# Nanobody variants against carbon monoxide dehydrogenase subunit G

A proline in a loop of the target, carbon monoxide dehydrogenase subunit G, marked the site, with several side chains of the starting nanobody gathered around it. Nearby helical residues offered two leucines, an isoleucine and an arginine. Nothing was measured: all structures and outcomes here were computed predictions.

Target sequence: MKINYEYTFGLPRNIVWKYLMDKVVLRKAIPGCRTFVERSKGVYEAEVEISIGPLQDVFTLEIRIDHLKPPSSYRMYMKGKGNVGEINGTADMLLQELGSSTIVNCLAEAQVSGALALLGQRILESGAKKILDSFFQTVEKEIKGTIYQTRKSGR

Starting nanobody: EVQLVESGGRLVRTGGSLRLSCAASGFTFRSFVMGWFRQAPGKEREVVAAINPVDGTTWHADFVKGRFTISRDNAKNTVYLQMNSLKPEDTAVYYCAALGEDPGGGGGEYSEYWGQGTQVTVSS

In silico complex, binder last:
């Protein structure tokens, strides 16, 4: 399964980078996140409730981020295990600044097994894009909420 | 109108066998992933088995492996669950579900259809 996803933040790249690397923001933004623990720098374990079509399960995720080139790119590795299958994936994340906005490109590739594999490519892609939409929208909401509170307090 | 109608649920003894059926209408059955789900009282709904429309590949949850078999008959628009060696813990409402693309839709939109369920009760 391959995903090409793009999200545009109405925010400068250095700000977007900072909050994409923030574990408090990540925990809040991951849909269905029950637990989120940093094992070592850039290595996380999480329990996440995932729903794709008729399938709903709690996955244990191992997430590793490396190849960091602040503020512009990084690579993410993900292994997920649940009752309905396993997920193994990589994503290349690229941040490009355009004026006062930031474009994030996510180029992901994943292998799935179990009941997940039976759903087919189109259903899996739709589910993944929904998860990515929710994640990035929540990240943007968290950043803007923080900036608004700071400006309100300093006025 | 899309309909999924389950049938065949009843009371059986431990070790018994049962065949559930799900009759489908109102959508292009042969292009949909079909699945069986169950929900016991006080528990979350869980997937039991699924069958792919393209190659007929099946998947069965570990807790029913070797005991339950999903199958489909595209000529009859029907999906089945053969349940053997039934245990009291198999007691639940069993649901049929379909996932696929709406006919004539605007593209990229998926439909999820559910039946109303059939009760299976396994006595000691």
């Amino acid at each position: 399964m391959k995903i090409n996803y793009e999200y545009t933040f109405g925010l400068p790249r250095n700000i977007v980078w900072k909050y994409l690397m923030d574990k408090v923001v990540l925990r809040k933004a991951i849909p269905g996140c029950r637990t989120f623990v940093e094992r070592s720098k850039g290595v996380y374990e999480a329990e996440v409730e995932i729903s794709i079509g008729p399938l709903q399960d709690v996955f244990t995720l191992e997430i590793r981020i490396d190849h960091l080139k602040p503020p512009s790119s990084y690579r993410m590795y993900m292994k997920g295990k649940g009752n309905v299958g396993e997920i193994n994936g990589t994503a290349d994340m690229l941040l490009q600044e355009l004026g006062s906005s930031t474009i994030v490109n996510c180029l992901a590739e994943a292998q799935v097994s179990g009941a997940l594999a039976l759903l087919g490519q189109r259903i899996l892609e739709s589910g993944a894009k929904k998860i990515l939409d929710s994640f990035f929208q929540t990240v943007e909401k968290e950043i803007k909420g923080t900036i608004y509170q700071t400006r309100k307090s300093g006025r | 109108e899309v309909q999924l109608v389950e049938s065949g649920g009843r009371l059986v003894r431990t070790g018994g066998s049962l065949r559930l059926s799900c009759a489908a209408s109102g959508f292009t059955f042969r292009s949909f992933v079909m699945g069986w789900f169950r929900q016991a009282p006080g528990k979350e709904r869980e997937v039991v088995a699924a069958i792919n429309p393209v190659d007929g590949t099946t998947w069965h949850a570990d807790f029913v492996k070797g005991r339950f078999t999903i199958s489909r008959d595209n000529a009859k628009n029907t999906v089945y669950l053969q349940m053997n060696s039934l245990k009291p813990e198999d007691t639940a409402v069993y649901y049929c579900a379909a996932l696929g693309e709406d006919p004539g839709g605007g593209g990229g939109e998926y439909s999820e259809y559910w039946g109303q369920g059939t009760q299976v009760t396994v006595s000691s």

Numbering ran sequentially along each chain, not by an antibody scheme. At the start, binder Phe37, Leu99, Glu112 and Trp114 surrounded target Pro54. The binder's CDR2 lay along target Gly114, Ala115 and Leu118, its CDR1 touched target Leu119, and its CDR3 reached target Arg122 and Ile123. Each round made one or two swaps in the incumbent, the best binder design up to that point.

## Round 1: Asn52Gly

Introduced into the starting design, Asn52Gly produced a large gain in predicted binding. Asn52, in CDR2, had hydrogen-bonded to the backbone of target Leu118, which glycine hardly reached. Binder Val33 now met that leucine, while binder Trp59 left it. Removing the side chain may have let the leucine settle into a fit worth more than the hydrogen bond. Gly52 was carried forward.

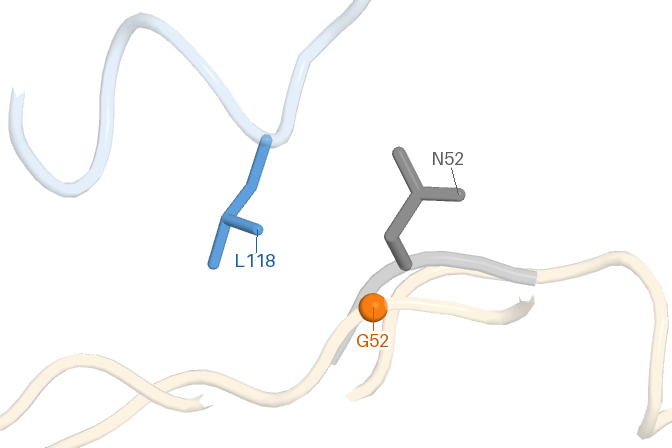
Asn52Gly beside target Leu118, with the old side chain in gray, the new residue in orange and the target in blue. Dashes in these pictures mark polar contacts in a single prediction; a bond that most other predictions lack is treated as absent in the text.

## Round 2: Trp59Met

The modelled interaction of the Trp59Met variant lost much strength against the incumbent. Trp59, in CDR2, had rested on target Val84, Gly114 and Ala115; with methionine, the binder could not be placed reliably. A flexible chain was probably a poor substitute for a broad, flat ring over these small residues.

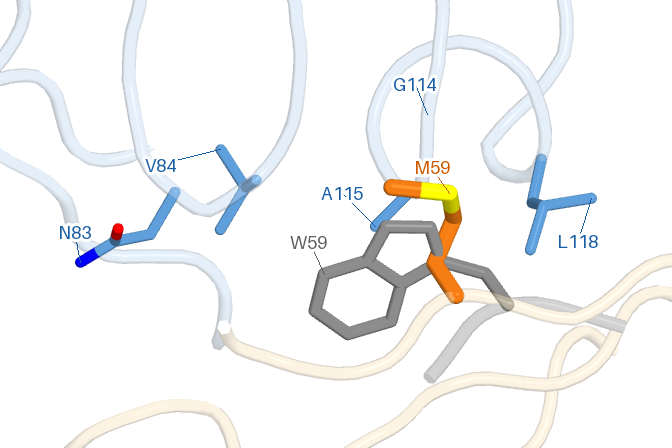
Trp59Met with target Asn83, Val84, Gly114, Ala115 and Leu118.

## Round 3: Val33Ser

Relative to the incumbent, Val33Ser made the nanobody an equivalent binder in the prediction. This CDR1 serine kept valine's contact with target Leu118 and added a hydrogen bond to its backbone. Contacts of binder Thr57, Leu99 and Tyr110 with target Leu118, Ile123 and Gly53, respectively, disappeared, perhaps cancelling any benefit. Val33 stayed.

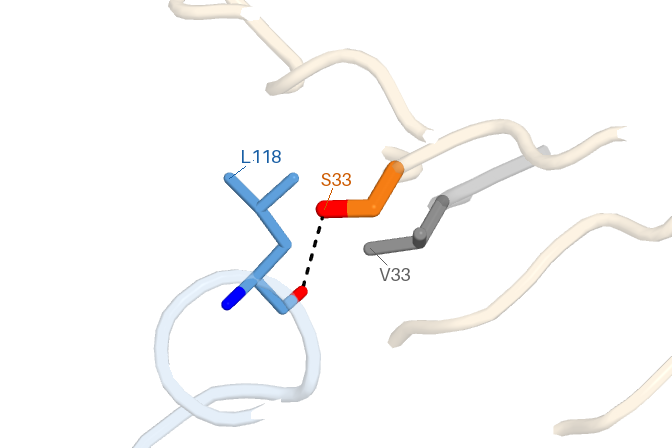
Val33Ser next to target Leu118.

## Round 4: Ile51Val + Thr57Phe

Introduced together, Ile51Val + Thr57Phe produced a large loss in predicted binding. In CDR2, position 51 only grazed target Leu118 before and after, and Phe57 leaned on that leucine as threonine had. Binder Leu99 lost touch with target Ile123. These small shifts did not explain the size of the loss, and neither swap could be singled out.

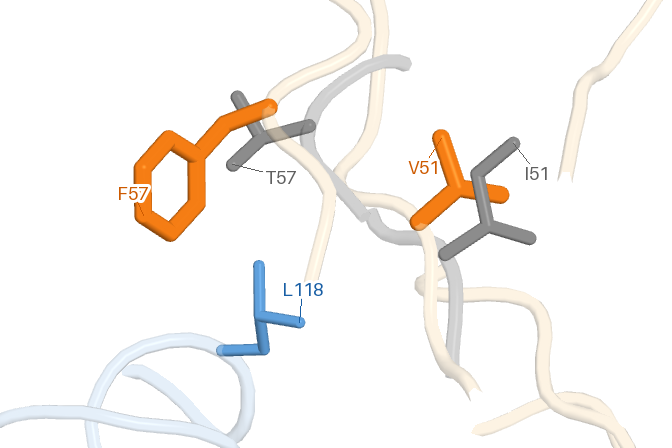
Ile51Val + Thr57Phe around target Leu118.

## Round 5: Trp59Tyr

The interaction made by the Trp59Tyr variant was computed to be far weaker than the incumbent's. Tryptophan's seat on target Val84, Gly114 and Ala115 gave way to an uncertain arrangement of the complex. Aromatic character alone seemed insufficient, possibly because tyrosine's single ring covers less surface.

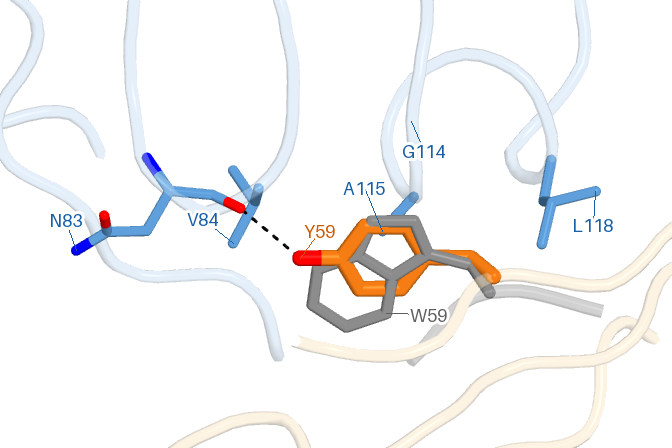
Trp59Tyr near target Val84, Gly114 and Ala115.

## Round 6: Val33Leu

Relative to the incumbent, Val33Leu made the nanobody a poorer predicted binder. Leucine reached target Leu119 as well as Leu118, and binder Glu112 gained target Gly53. The added contacts did not account for the decline, although leucine's shape may have fitted awkwardly.

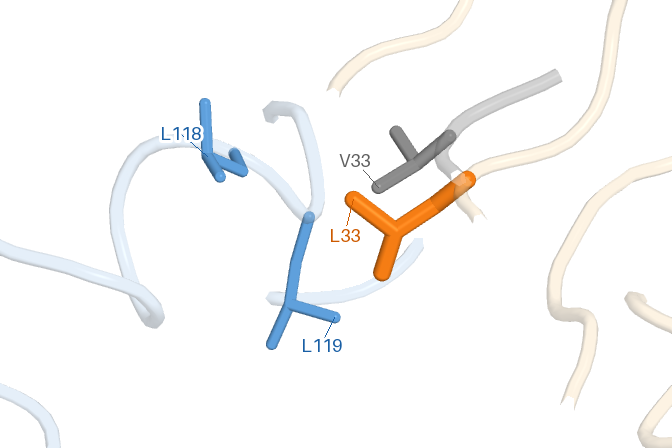
Val33Leu with target Leu118 and Leu119.

## Round 7: Trp59Gly

Placed in the incumbent, Trp59Gly produced a steep loss in modelled binding. Glycine left no side chain to cover target Val84, Gly114 and Ala115, and no dependable complex emerged. Whereas trimming binder position 52 had helped, trimming here apparently removed a surface on which the interface relied.

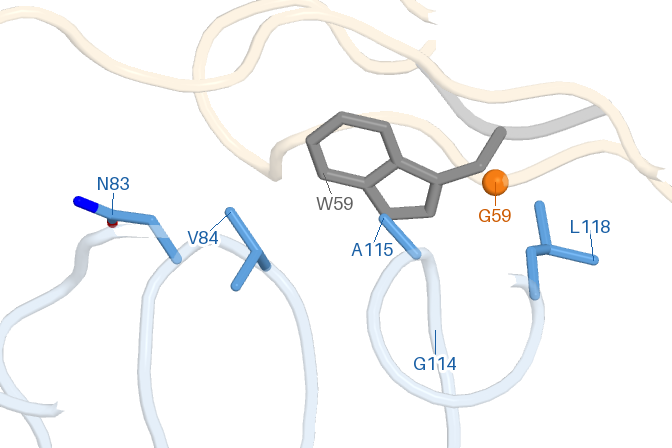
Trp59Gly alongside target Val84, Gly114 and Ala115.

## Round 8: Val33Phe + Glu101Asp

The predicted interaction of the Val33Phe + Glu101Asp variant gained strength over the incumbent. Valine had touched only target Leu118, but Phe33 spanned the target's loop and helix, meeting Pro54, Leu55, Leu118 and Leu119. Asp101, in CDR3, preserved glutamate's packing and salt bridge with target Arg122.

At target Gly53, binder Leu99 and Glu112 gained contact as Tyr110 lost it, and binder Glu44 no longer sat near the like-charged target Glu49. The ring's hydrophobic bridge was a plausible cause, but this round could not separate the swaps. Both were carried forward.

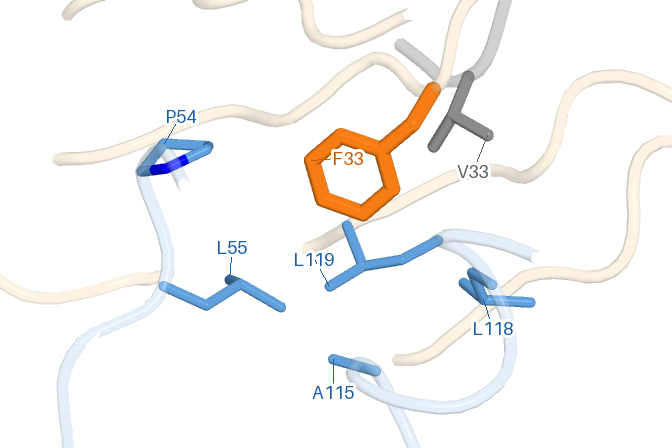
Val33Phe among target Pro54, Leu55, Leu118 and Leu119.

## Round 9: Phe33Trp + Trp59Val

Against the incumbent, Phe33Trp + Trp59Val made the nanobody a far poorer binder in the model. No trustworthy placement remained to compare with Phe33's bridge between target loop and helix, or with Trp59's cover of target Val84, Gly114 and Ala115. Earlier rounds suggested that losing Trp59 could suffice, leaving the effect of Trp33 unknown.

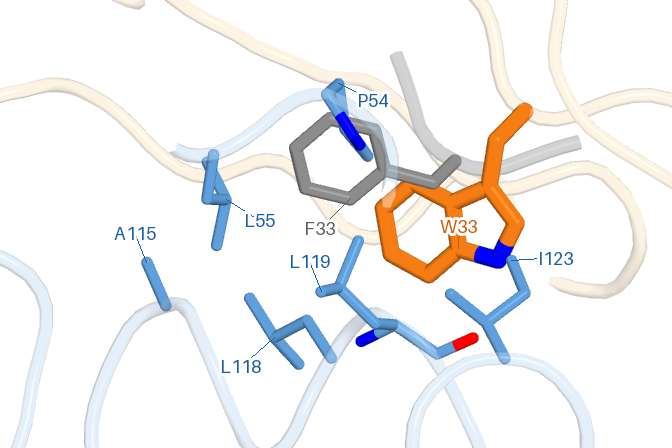
Phe33Trp with target Pro54, Leu55, Leu118, Leu119 and Ile123.

## Round 10: Leu99Asp

Introduced into the incumbent, Leu99Asp produced a large loss in computed binding. Leu99, in CDR3, had nestled against target Gly53, Pro54 and Ile123; with aspartate, the binder's position became uncertain. That nonpolar patch offered no countercharge, so burying a carboxylate there was probably costly.

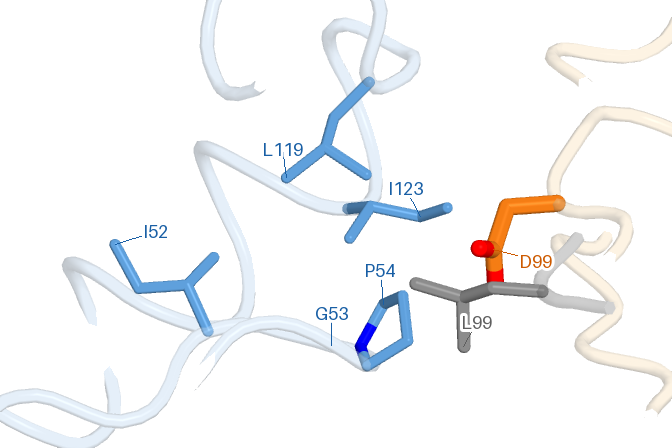
Leu99Asp near target Gly53, Pro54, Leu119 and Ile123.

## Round 11: Phe33Trp + Trp59His

The interaction of the Phe33Trp + Trp59His variant was predicted to weaken sharply against the incumbent. The old rings had covered the target's Pro54 loop and its surface around Ala115 and Leu118; the new pair yielded no credible complex. Smaller, more polar histidine may have been unable to stand in for tryptophan, but the two swaps again could not be judged separately.

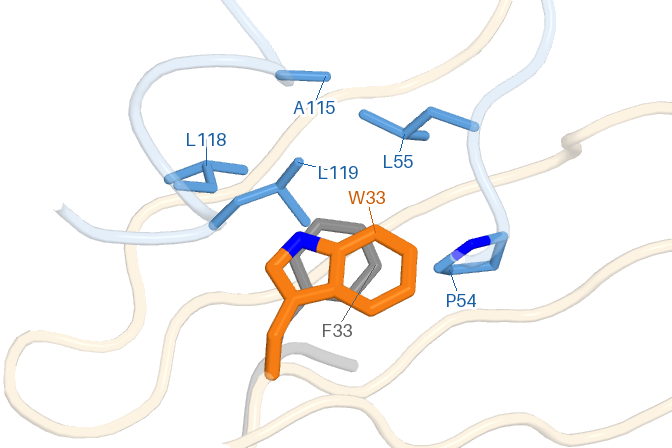
Phe33Trp beside target Pro54, Leu55, Ala115, Leu118 and Leu119.

## Round 12: Tyr110Ala

Relative to the incumbent, Tyr110Ala made the nanobody a better predicted binder. Tyrosine and alanine at this CDR3 position both touched target Ile123, so the contacts left the gain unexplained. A methyl group may have supplied the useful packing without a bulky ring to accommodate. Ala110 joined the incumbent.

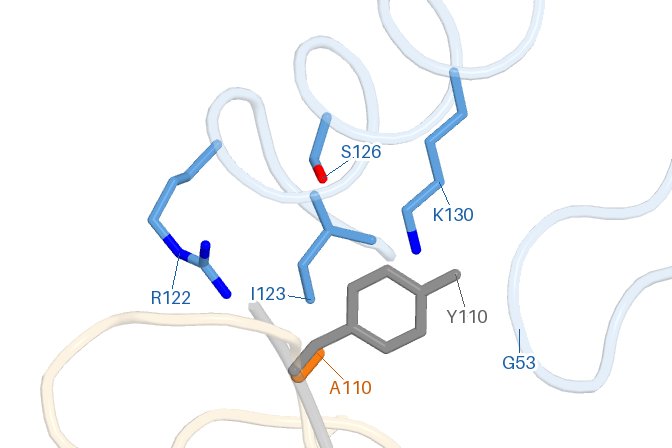
Tyr110Ala with target Gly53, Arg122, Ile123, Ser126 and Lys130.

## Round 13: Phe33Ser

Made in the incumbent, Phe33Ser produced a loss in expected binding. Serine touched target Leu118 and hydrogen-bonded to its backbone, but gave up target Pro54, Leu55 and Leu119. Binder Leu99 also slipped off target Gly53 and Pro54. New contacts elsewhere, including a hydrogen bond from binder Glu44 to target Gln56, apparently did not compensate.

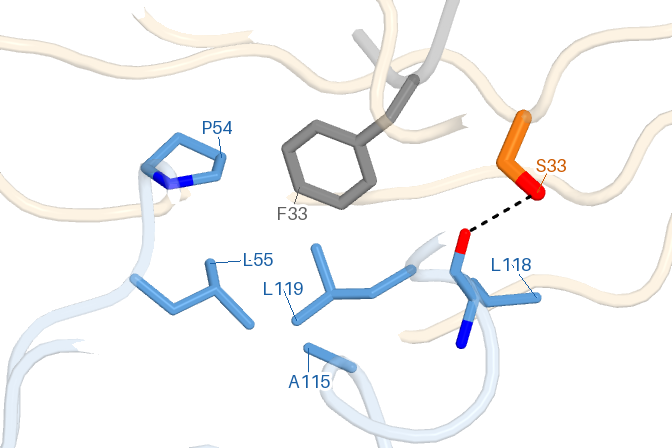
Phe33Ser among target Pro54, Leu55, Leu118 and Leu119.

## Round 14: Phe33Val

The modelled interaction of the Phe33Val variant fell far below the incumbent's. Of the ring's target partners, valine retained only Leu118. Because binder Asp101 remained, this reversal isolated the value of Phe33 in this background. The loss exceeded serine's, perhaps for want of the backbone hydrogen bond, although the two had been level in round 3.

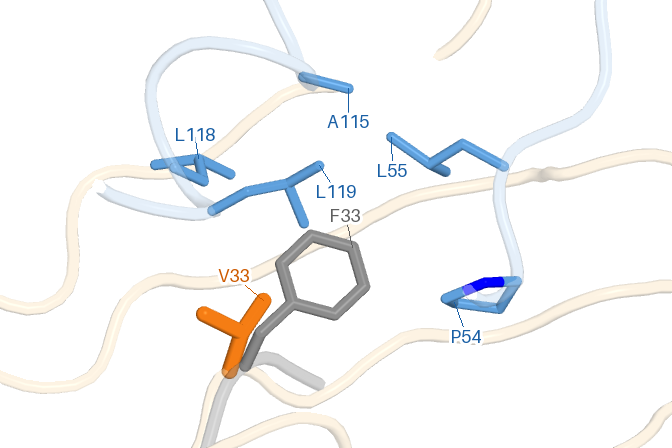
Phe33Val near target Pro54, Leu55, Leu118 and Leu119.

## Round 15: Leu99Val + Asp101Thr

Compared with the incumbent, Leu99Val + Asp101Thr gave an equivalent predicted binder. Val99 held target Pro54 and Ile123 but not Gly53. Thr101 scarcely reached target Arg122, ending that salt bridge, and another between binder Glu109 and target Lys130 also went. Unless the swaps offset each other, neither bridge seemed essential. The incumbent stood.

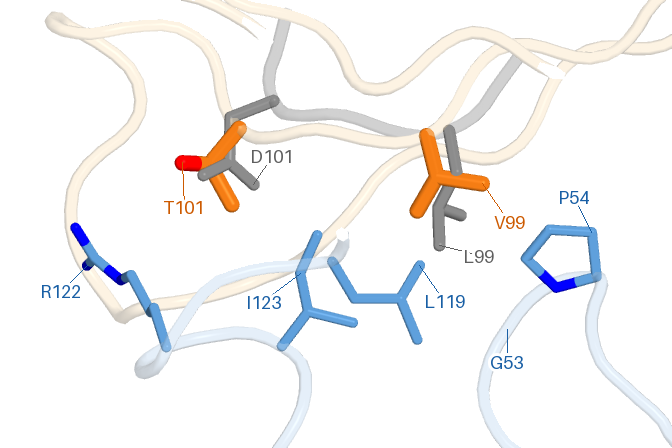
Leu99Val + Asp101Thr with target Gly53, Pro54, Arg122 and Ile123.

## Round 16: Leu99Phe

Introduced into the incumbent, Leu99Phe produced no net change in predicted binding. Phenylalanine kept leucine's contacts with target Gly53, Pro54 and Ile123 and added Leu119. Taken with aspartate and valine, this suggested that nonpolar character mattered more here than size. Leu99 was retained.

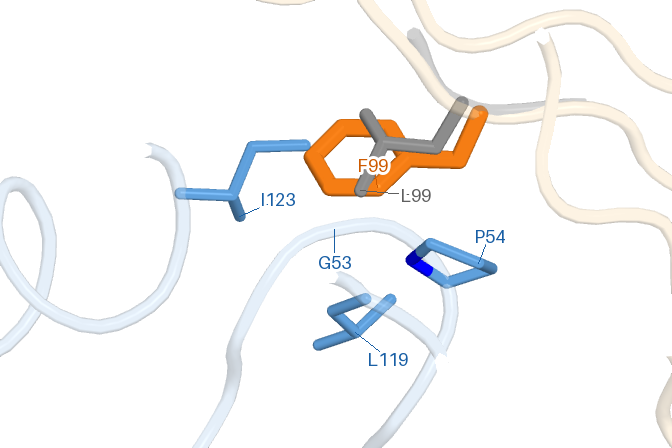
Leu99Phe beside target Gly53, Pro54, Leu119 and Ile123.

## Round 17: Trp59Asn + Glu112His

The computed interaction of the Trp59Asn + Glu112His variant lost much strength against the incumbent. Asn59 still met target Gly114 and Ala115 but traded Val84 for Leu118. His112, in CDR3, lay on target Gly53 and Pro54 as glutamate had, while binder Ala97 gained target Pro54 and binder Leu99 gained target Leu119. The result matched the other Trp59 replacements, though His112 may have contributed.

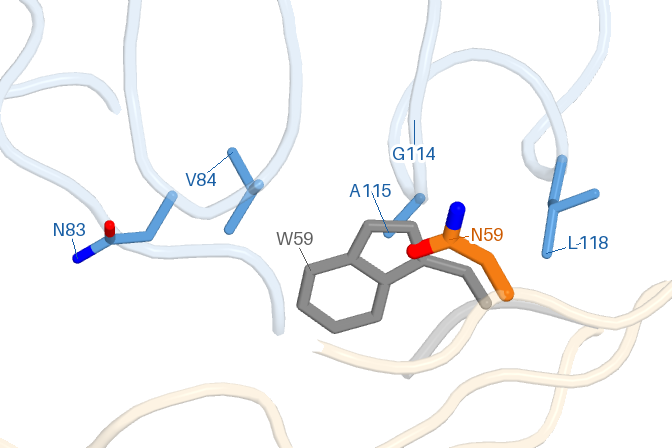
Trp59Asn with target Val84, Gly114, Ala115 and Leu118.

## Round 18: Ser111Tyr

Relative to the incumbent, Ser111Tyr made the nanobody a poorer binder in the prediction. Neither residue at this CDR3 position touched the target consistently. Binder Glu109 lost its salt bridge with target Lys130, but round 15 had tolerated that, so the cause remained unclear. An indirect effect on loop shape was possible.

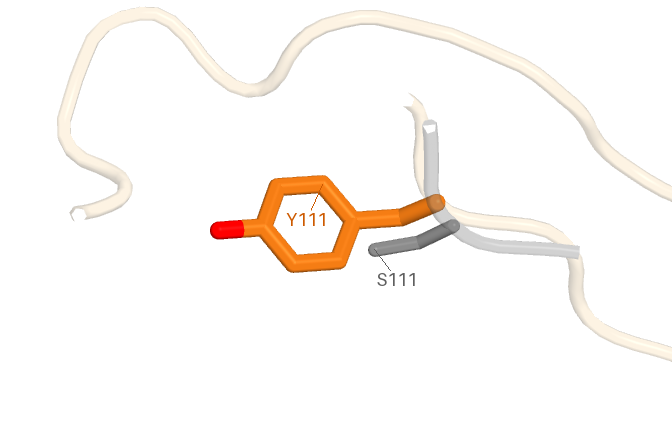
Ser111Tyr, with no target residue near enough to draw.

## The final design and what the target favored

The best design was the incumbent from round 12, carrying Val33Phe + Asn52Gly + Glu101Asp + Tyr110Ala. It was predicted to bind far better than the start, with a confidently modelled interface.

Final nanobody: EVQLVESGGRLVRTGGSLRLSCAASGFTFRSFFMGWFRQAPGKEREVVAAIGPVDGTTWHADFVKGRFTISRDNAKNTVYLQMNSLKPEDTAVYYCAALGDDPGGGGGEASEYWGQGTQVTVSS

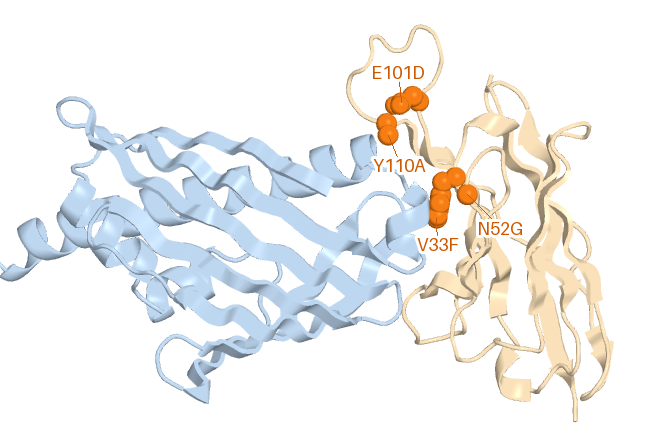
The whole final complex, with the target in pale blue, the binder in pale orange and side chains that differ from the start as orange spheres.

The predictions favored a largely hydrophobic interface built on two binder rings: Phe33 joining target Pro54 and Leu55 to Leu118 and Leu119, and Trp59 covering target Val84, Gly114 and Ala115. Binder position 99 needed a nonpolar side chain against target Pro54 and Ile123, with latitude in size. The binder's framework residues Phe37, Val47 and Trp114 also lined the proline loop, but were never varied.

Small binder residues were preferred at two positions, glycine at 52 near target Leu118 and alanine at 110 against target Ile123. Salt bridges to target Arg122 and Lys130 appeared dispensable, on the evidence of one paired swap.

In the binder, the predictions argued against replacing Trp59, putting aspartate at 99 or tyrosine at 111, combining Val51 with Phe57, and settling for serine, valine or leucine at 33, where phenylalanine reached both the target's loop and its helix.